Client: The target is an anti-sigma-28 factor FlgM C-terminal domain-containing protein from Pseudomonadota.

Target sequence: MAQQMGSGEIADLVHQMEQSEDDPRRCYALVKQRISEFRQSGYAIPDDLVRMERALMVECMQASQGR

Starting nanobody: QVQLQESGGGLVQPGGSLRLSCAASGSISSFYIMGWYRQDPGKGRELVALIFRDGTAIYAGSVKGRFTISRDNAKNTVYLEMSSLKPEDTAVYYCNARRVIGAGGGESFWGQGTQVTVSS

The predicted pose of the binder on its target:
Amino acid sequence: MAQQMGSGEIADLVHQMEQSEDDPRRCYALVKQRISEFRQSGYAIPDDLVRMERALMVECMQASQGR
Amino acid sequence: QVQLQESGGGLVQPGGSLRLSCAASGSISSFYIMGWYRQDPGKGRELVALIFRDGTAIYAGSVKGRFTISRDNAKNTVYLEMSSLKPEDTAVYYCNARRVIGAGGGESFWGQGTQVTVSS
Repeated sequence: MAQQMGSGEIADLVHQMEQSEDDPRRCYALVKQRISEFRQSGYAIPDDLVRMERALMVECMQASQGR
Repeated sequence: QVQLQESGGGLVQPGGSLRLSCAASGSISSFYIMGWYRQDPGKGRELVALIFRDGTAIYAGSVKGRFTISRDNAKNTVYLEMSSLKPEDTAVYYCNARRVIGAGGGESFWGQGTQVTVSS
């Protein structure tokens, strides 16, 4: 009966990322915000979300170097 | 300008395997995300798998453990290896790629799709 917290969260987040003009910095911000929401709620942060954050952080570092 | 061409679709029995390929007309190293989506007739596209430039792979729950996404920068190709296929996996599979275009912007490209049919 209980709906799993985070059910569909990755799909919803990916949809929001698609609407962010494909900018890795905006995508990174969305992922960080979602992680913060899990922390504030006391729920465990999904591993996929942590992995996405790390991958996008690397992309943001490369973009700030002019690439 | 970048063209994505999917291949490898076909008819397969339940429990079977297929390997989809997405060949890019240019370097895929410029894409920070590539992925596979699928669409049933009359429904919206749904995420299947994403792969980031660093190789991080993210999967939809319905395909975890059965599908593997990978990329080969030397061949400018992304793959989706599908195993333990079910009738529910029947769909047109689309390749997608996203890259940065200067300060604060990006663009994405879609292939034309390849049909996967899982039928007993």

Consultant: All structures and outcomes here come from computation rather than from measurement.

Client: Numbering each chain sequentially, what do R53Y and Y59K in the binder's CDR2 do?

Consultant: Predicted binding stays about level, so the starting design remains the running best. Position 53 trades a salt bridge with target E59 for packing against target R67, which may compensate. Position 59 only grazes target D48 with either side chain.

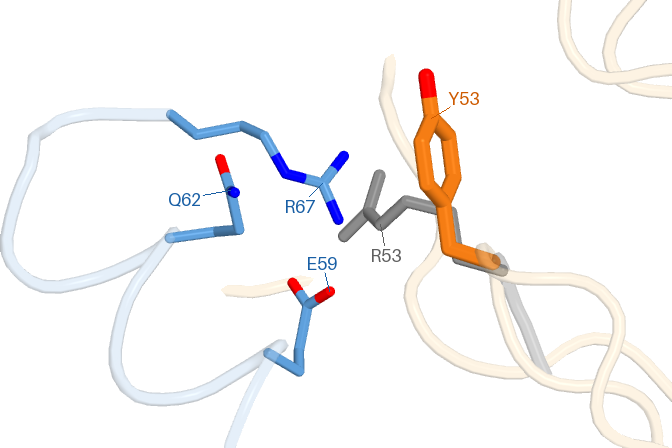
R53Y beside target E59, Q62 and R67, with the old side chain gray, the new one orange and target residues blue. The close-ups each come from a single predicted structure, whose polar contacts are dashed; the text counts only contacts that most of the models share.

Client: What about Y59P alone?

Consultant: It is expected to leave affinity much the same, and is not kept. Proline, like the tyrosine, makes only glancing contact with target D48, though binder I58 gains packing against target R51.

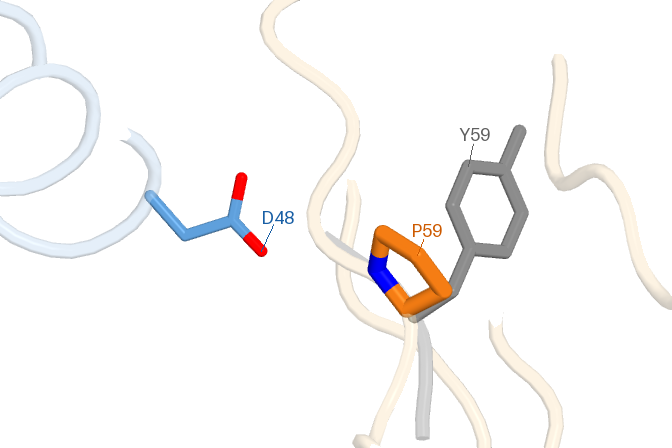
Y59P near target D48.

Client: And R98Q, in CDR3?

Consultant: This mutant is a poorer predicted binder. Glutamine still rests against target D22 but cannot make arginine's salt bridge to it, which suggests that positive charge matters here. R98 stays.

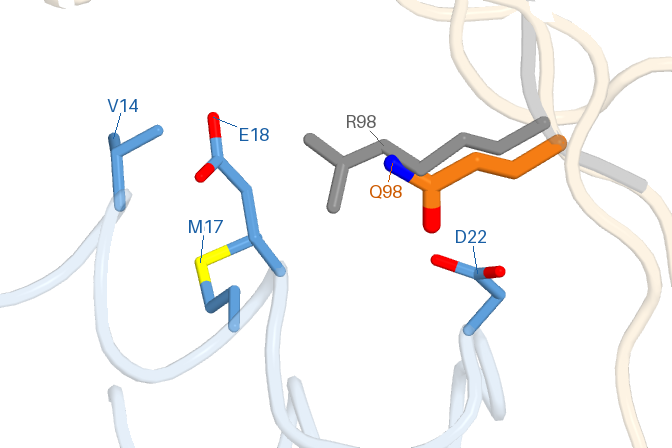
R98Q with target V14, M17, E18 and D22.

Client: How do F52L and R53E fare together in CDR2?

Consultant: They are predicted to diminish binding sharply, and are dropped. Binder F52 lay against target M52, A55 and L56, a hydrophobic helix face, while R53 paired with target E59. The mutant has no reliable placement on the target, and either change could be responsible.

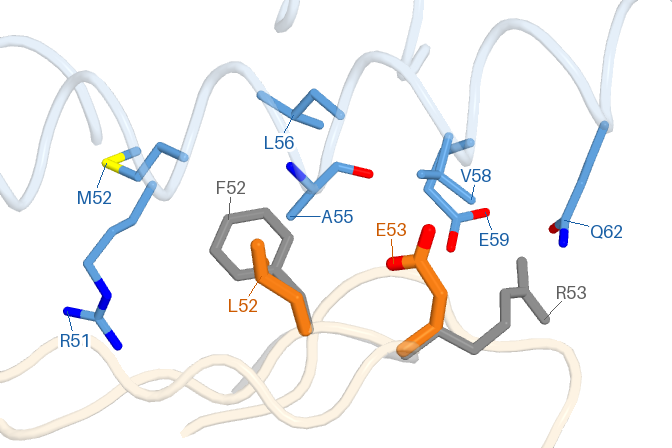
F52L and R53E laid onto the earlier pose, with target R51, M52, A55, L56 and E59.

Client: What does G104D do in CDR3?

Consultant: It makes little difference to predicted binding, so glycine stays. The glycine skims target D23 and R25, and aspartate skims only D23, apparently too loosely for the like charges to matter.

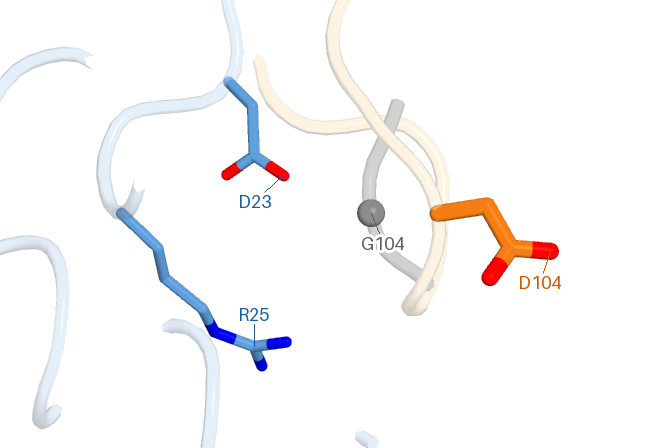
G104D near target D23 and R25.

Client: And the opposite charge, G104R?

Consultant: Expected affinity is again about unchanged, as is the running best. Arginine just brushes target R25. Since both charges are tolerated, this position probably lies at the rim of the interface.

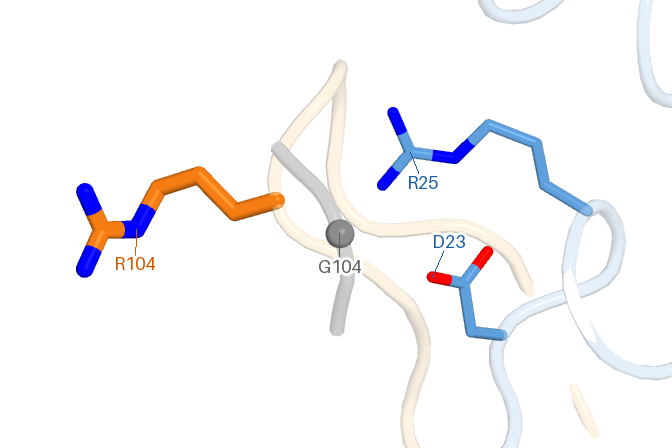
G104R near target D23 and R25.

Client: What happens with R98K?

Consultant: It is predicted to boost binding, and becomes the running best. Arginine formed a salt bridge with target D22 alone, whereas lysine bridges both E18 and D22 and still packs against D22. Taken with the glutamine mutant, this suggests that the site favors a positive charge, with lysine's compact tip fitting better between the two acids.

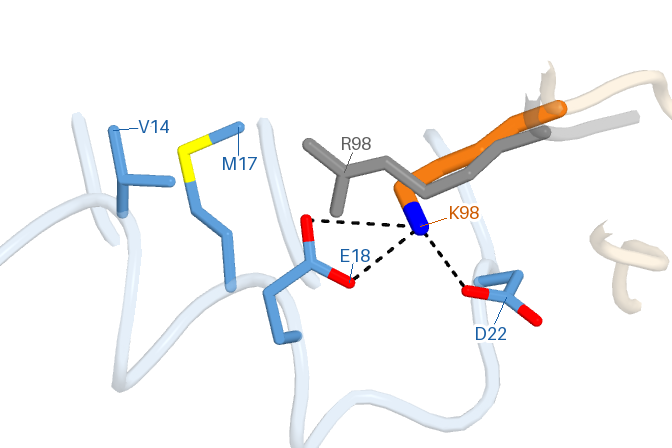
R98K with target V14, M17, E18 and D22.

Client: With K98 in place, what about F52M?

Consultant: That gives a far poorer predicted binder, so F52 stays. The ring covered target M52, A55 and L56, and with methionine no dependable complex emerges. Hydrophobicity alone seems insufficient, perhaps because a flexible chain cannot replace a broad, flat surface.

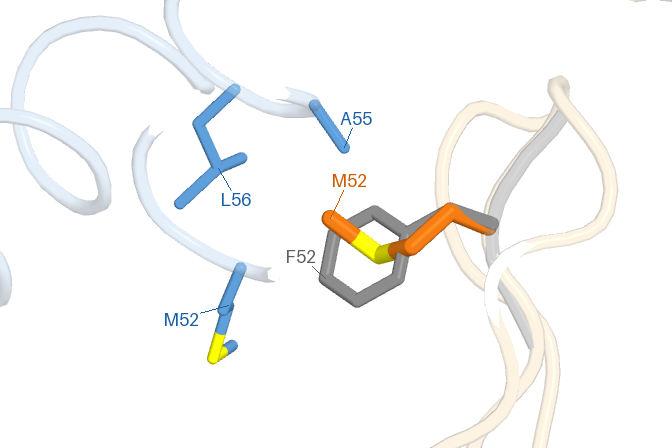
Binder F52M facing target M52, A55 and L56.

Client: How about L50I in CDR2 with G106A in CDR3?

Consultant: The pair is expected to enhance affinity, and both join the running best. G106 only skirted target E21, D22 and D23, but alanine packs against D22 and makes a backbone-to-backbone hydrogen bond with E21. Position 50 eases away from target V14, while binder L47 and I58 gain packing on target I10.

There are losses too: binder Y32 leaves target L56, binder Y37 leaves target V14, and binder S108 gives up a backbone hydrogen bond to target D22. Alanine may steady the glycine-rich loop, but neither change can be credited alone.

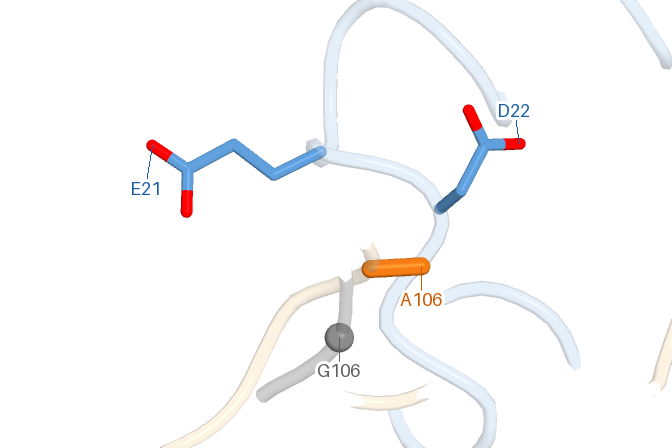
G106A beside target E21 and D22.

Client: What does R53E do by itself?

Consultant: It is expected to reduce affinity greatly, and is discarded. Arginine packed against target E59 and formed a salt bridge with it, whereas the mutant cannot be placed with confidence. Repulsion between the two glutamates is a likely cause.

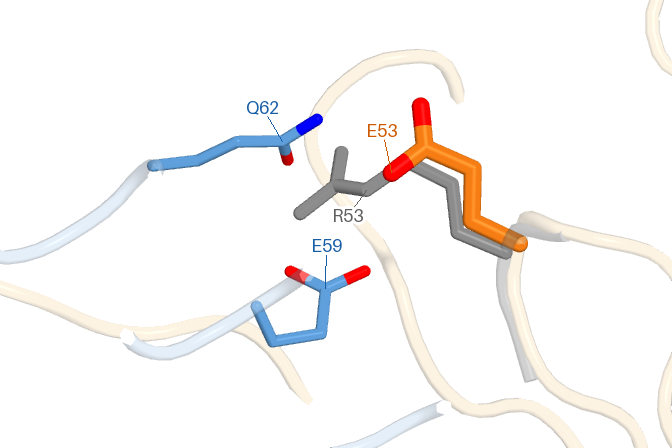
R53E laid onto the earlier pose, with target E59 and Q62.

Client: And F52L combined with K98N?

Consultant: This is a much poorer predicted binder, and neither change is kept. It removes both the ring on the target's hydrophobic patch and the charge paired with target D22. No trustworthy bound arrangement results, and the two effects cannot be separated here.

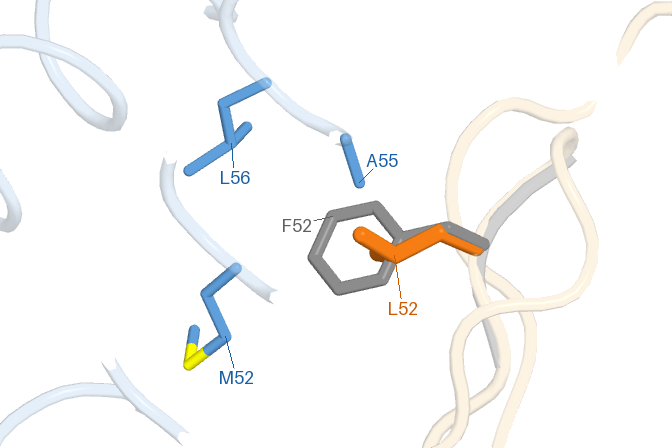
F52L laid onto the earlier pose, with target M52, A55 and L56.

Client: What about F52Y?

Consultant: Predicted binding holds roughly steady, and the running best keeps phenylalanine. Tyrosine covers the same target residues, M52, A55 and L56, although binder L47 loses its packing on target I10. The shared aromatic ring seems to do the work, with no evident gain from the hydroxyl.

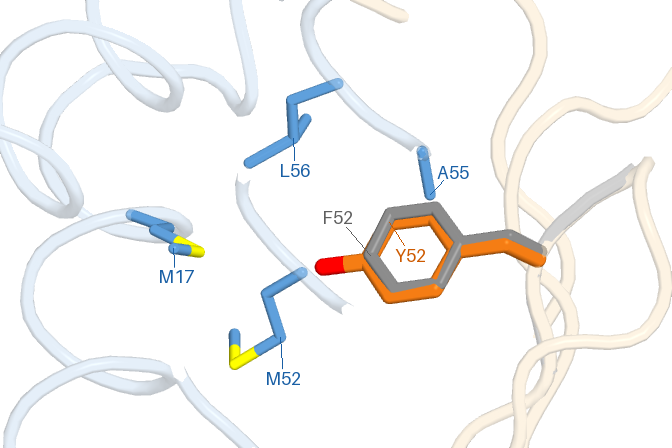
F52Y with target M17, M52, A55 and L56.

Client: And F52L on its own?

Consultant: It is predicted to diminish binding severely, and is set aside. The ring's contacts with target M52, A55 and L56 give way to an uncertain placement. Leucine is thus damaging without any accompanying change, which supports the idea that this patch needs an aromatic side chain.

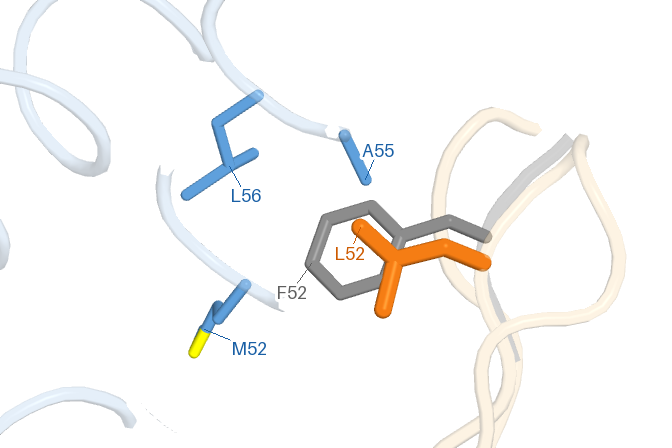
F52L facing target M52, A55 and L56.

Client: In CDR1, what comes of Y32P?

Consultant: The change is expected to reduce affinity steeply, so Y32 stays. Tyrosine hydrogen-bonded to the backbone of target D22 and packed against target P24 and E59, while the mutant yields no convincing complex. Proline lacks both the aromatic ring and the hydroxyl, and may also distort the loop.

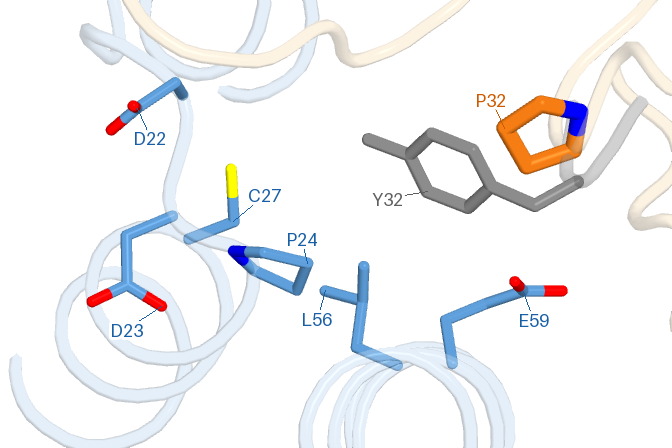
Y32P with target D22, D23, P24, C27, L56 and E59.

Client: What does Y59P do on the present running best?

Consultant: Here it gives a better predicted binder, and is carried forward. Tyrosine grazed target I10, and proline grazes I10 and D48, which explains little. Nearby, however, binder G61 gains a backbone-to-backbone hydrogen bond with target S7, so proline may act by shaping the backbone. The same change was neutral on the starting design, so its benefit appears to depend on the changes adopted since.

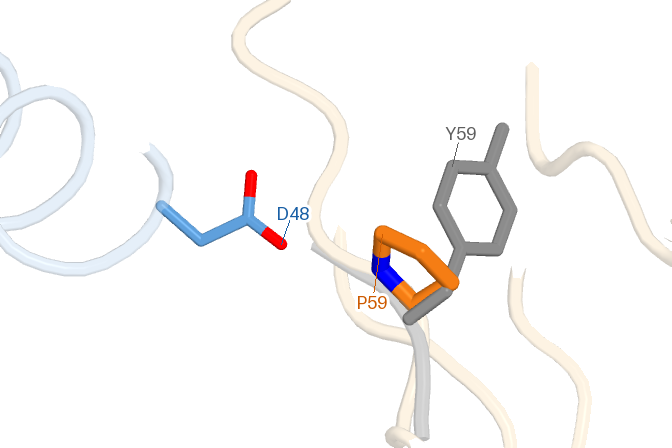
Y59P near target D48.

Client: How do I50V and F52R turn out?

Consultant: Together they are predicted to diminish binding heavily, and both are dropped. I50 had only faint contact with target V14 and M52, while F52 sat on the hydrophobic patch. The mutant has no reliable binding position. A charge on that patch is the likelier problem, though valine's part is not isolated.

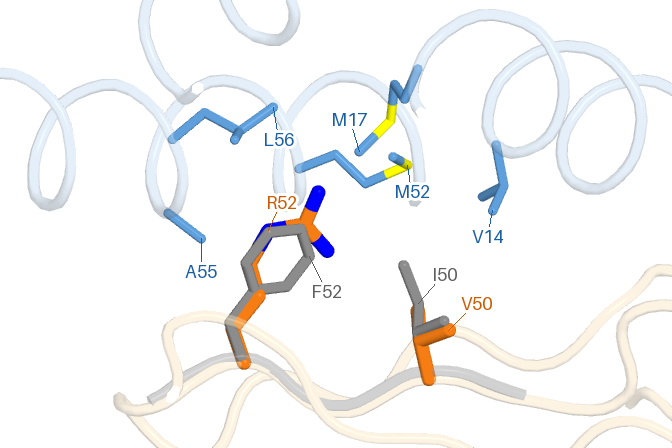
F52R and I50V laid onto the earlier pose, with target V14, M17, M52, A55 and L56.

Client: And F52S with A103W in CDR3?

Consultant: That mutant is a far poorer predicted binder, and the running best stands. A103 had no consistent target contact, and small, polar serine is unlikely to cover target M52, A55 and L56 as F52 did. With no credible complex to inspect, tryptophan's contribution is unknown.

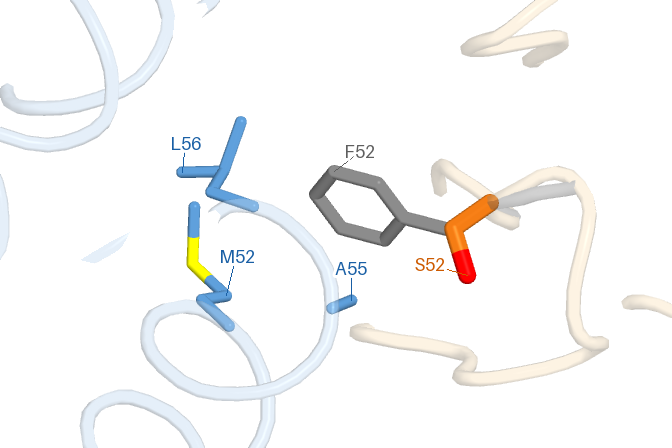
F52S laid onto the earlier pose, with target M52, A55 and L56.

Client: What about G105Y, also in CDR3?

Consultant: It is expected to reduce affinity, so glycine is retained. Glycine lightly touched target E21, D22 and D23, whereas tyrosine packs against E21. That firmer contact does not explain the decline, but the loop may need glycine's flexibility here.

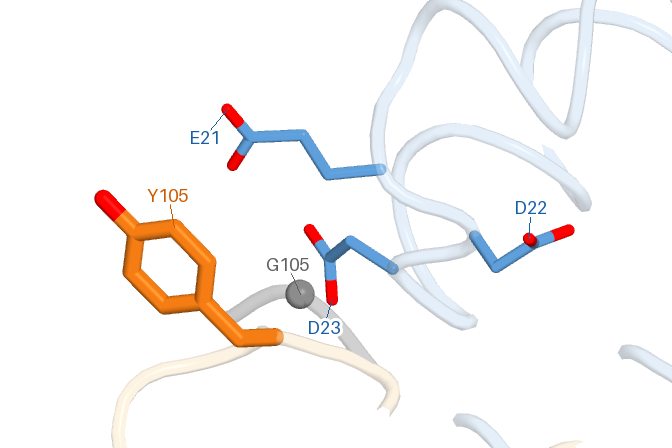
G105Y beside target E21, D22 and D23.

Client: What do R53N and A103E do together?

Consultant: They make a much poorer predicted binder, and are not adopted. R53 packed and paired with target E59, A103 had no stable partner, and the mutant's placement is unresolved. Asparagine cannot keep the salt bridge, and glutamate adds negative charge to a loop facing acidic target residues, so either could contribute.

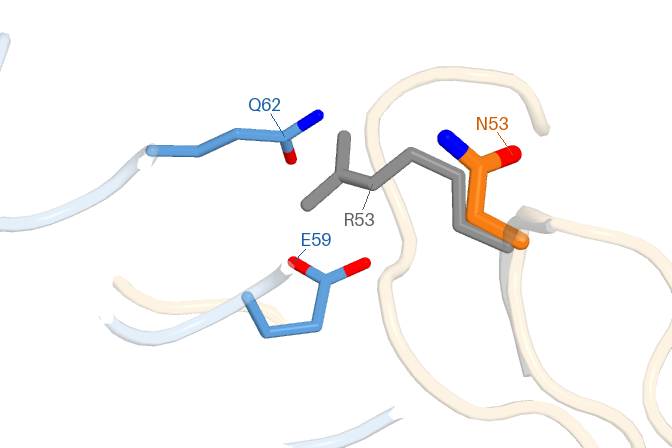
R53N laid onto the earlier pose, with target E59 and Q62.

Client: Which design is best overall?

Consultant: The one carrying L50I, Y59P, R98K and G106A. It is a far better predicted binder than the start, with a confidently modelled interface.

Its sequence: QVQLQESGGGLVQPGGSLRLSCAASGSISSFYIMGWYRQDPGKGRELVAIIFRDGTAIPAGSVKGRFTISRDNAKNTVYLEMSSLKPEDTAVYYCNAKRVIGAGGAESFWGQGTQVTVSS

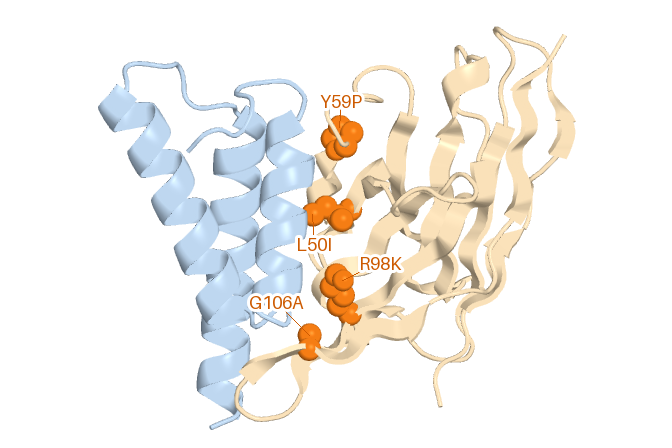
The whole final complex, with the target pale blue, the binder pale orange and side chains that differ from the start as orange spheres.

Client: So what does this target want from a binder?

Consultant: The predictions favor an aromatic ring, phenylalanine or tyrosine, at binder position 52 against target M52, A55 and L56. They favor Y32 reaching the target's D22 backbone and P24, and positive charges facing its acids: K98 toward E18 and D22, and R53 toward E59. Tyrosine at 53 is tolerated alongside Y59K, so that salt bridge may be replaceable.

I50 with A106 is favored as a pair, and P59 once the other changes are present. The model also has binder Y37 hydrogen-bonding to target E18, K64 pairing with target D48, and L47 and I58 packing on target I10, though no mutant tests these.

The predictions argue against non-aromatic residues at 52, an acid at 53, proline at 32, losing the charge at 98, and a bulky tyrosine in place of G105.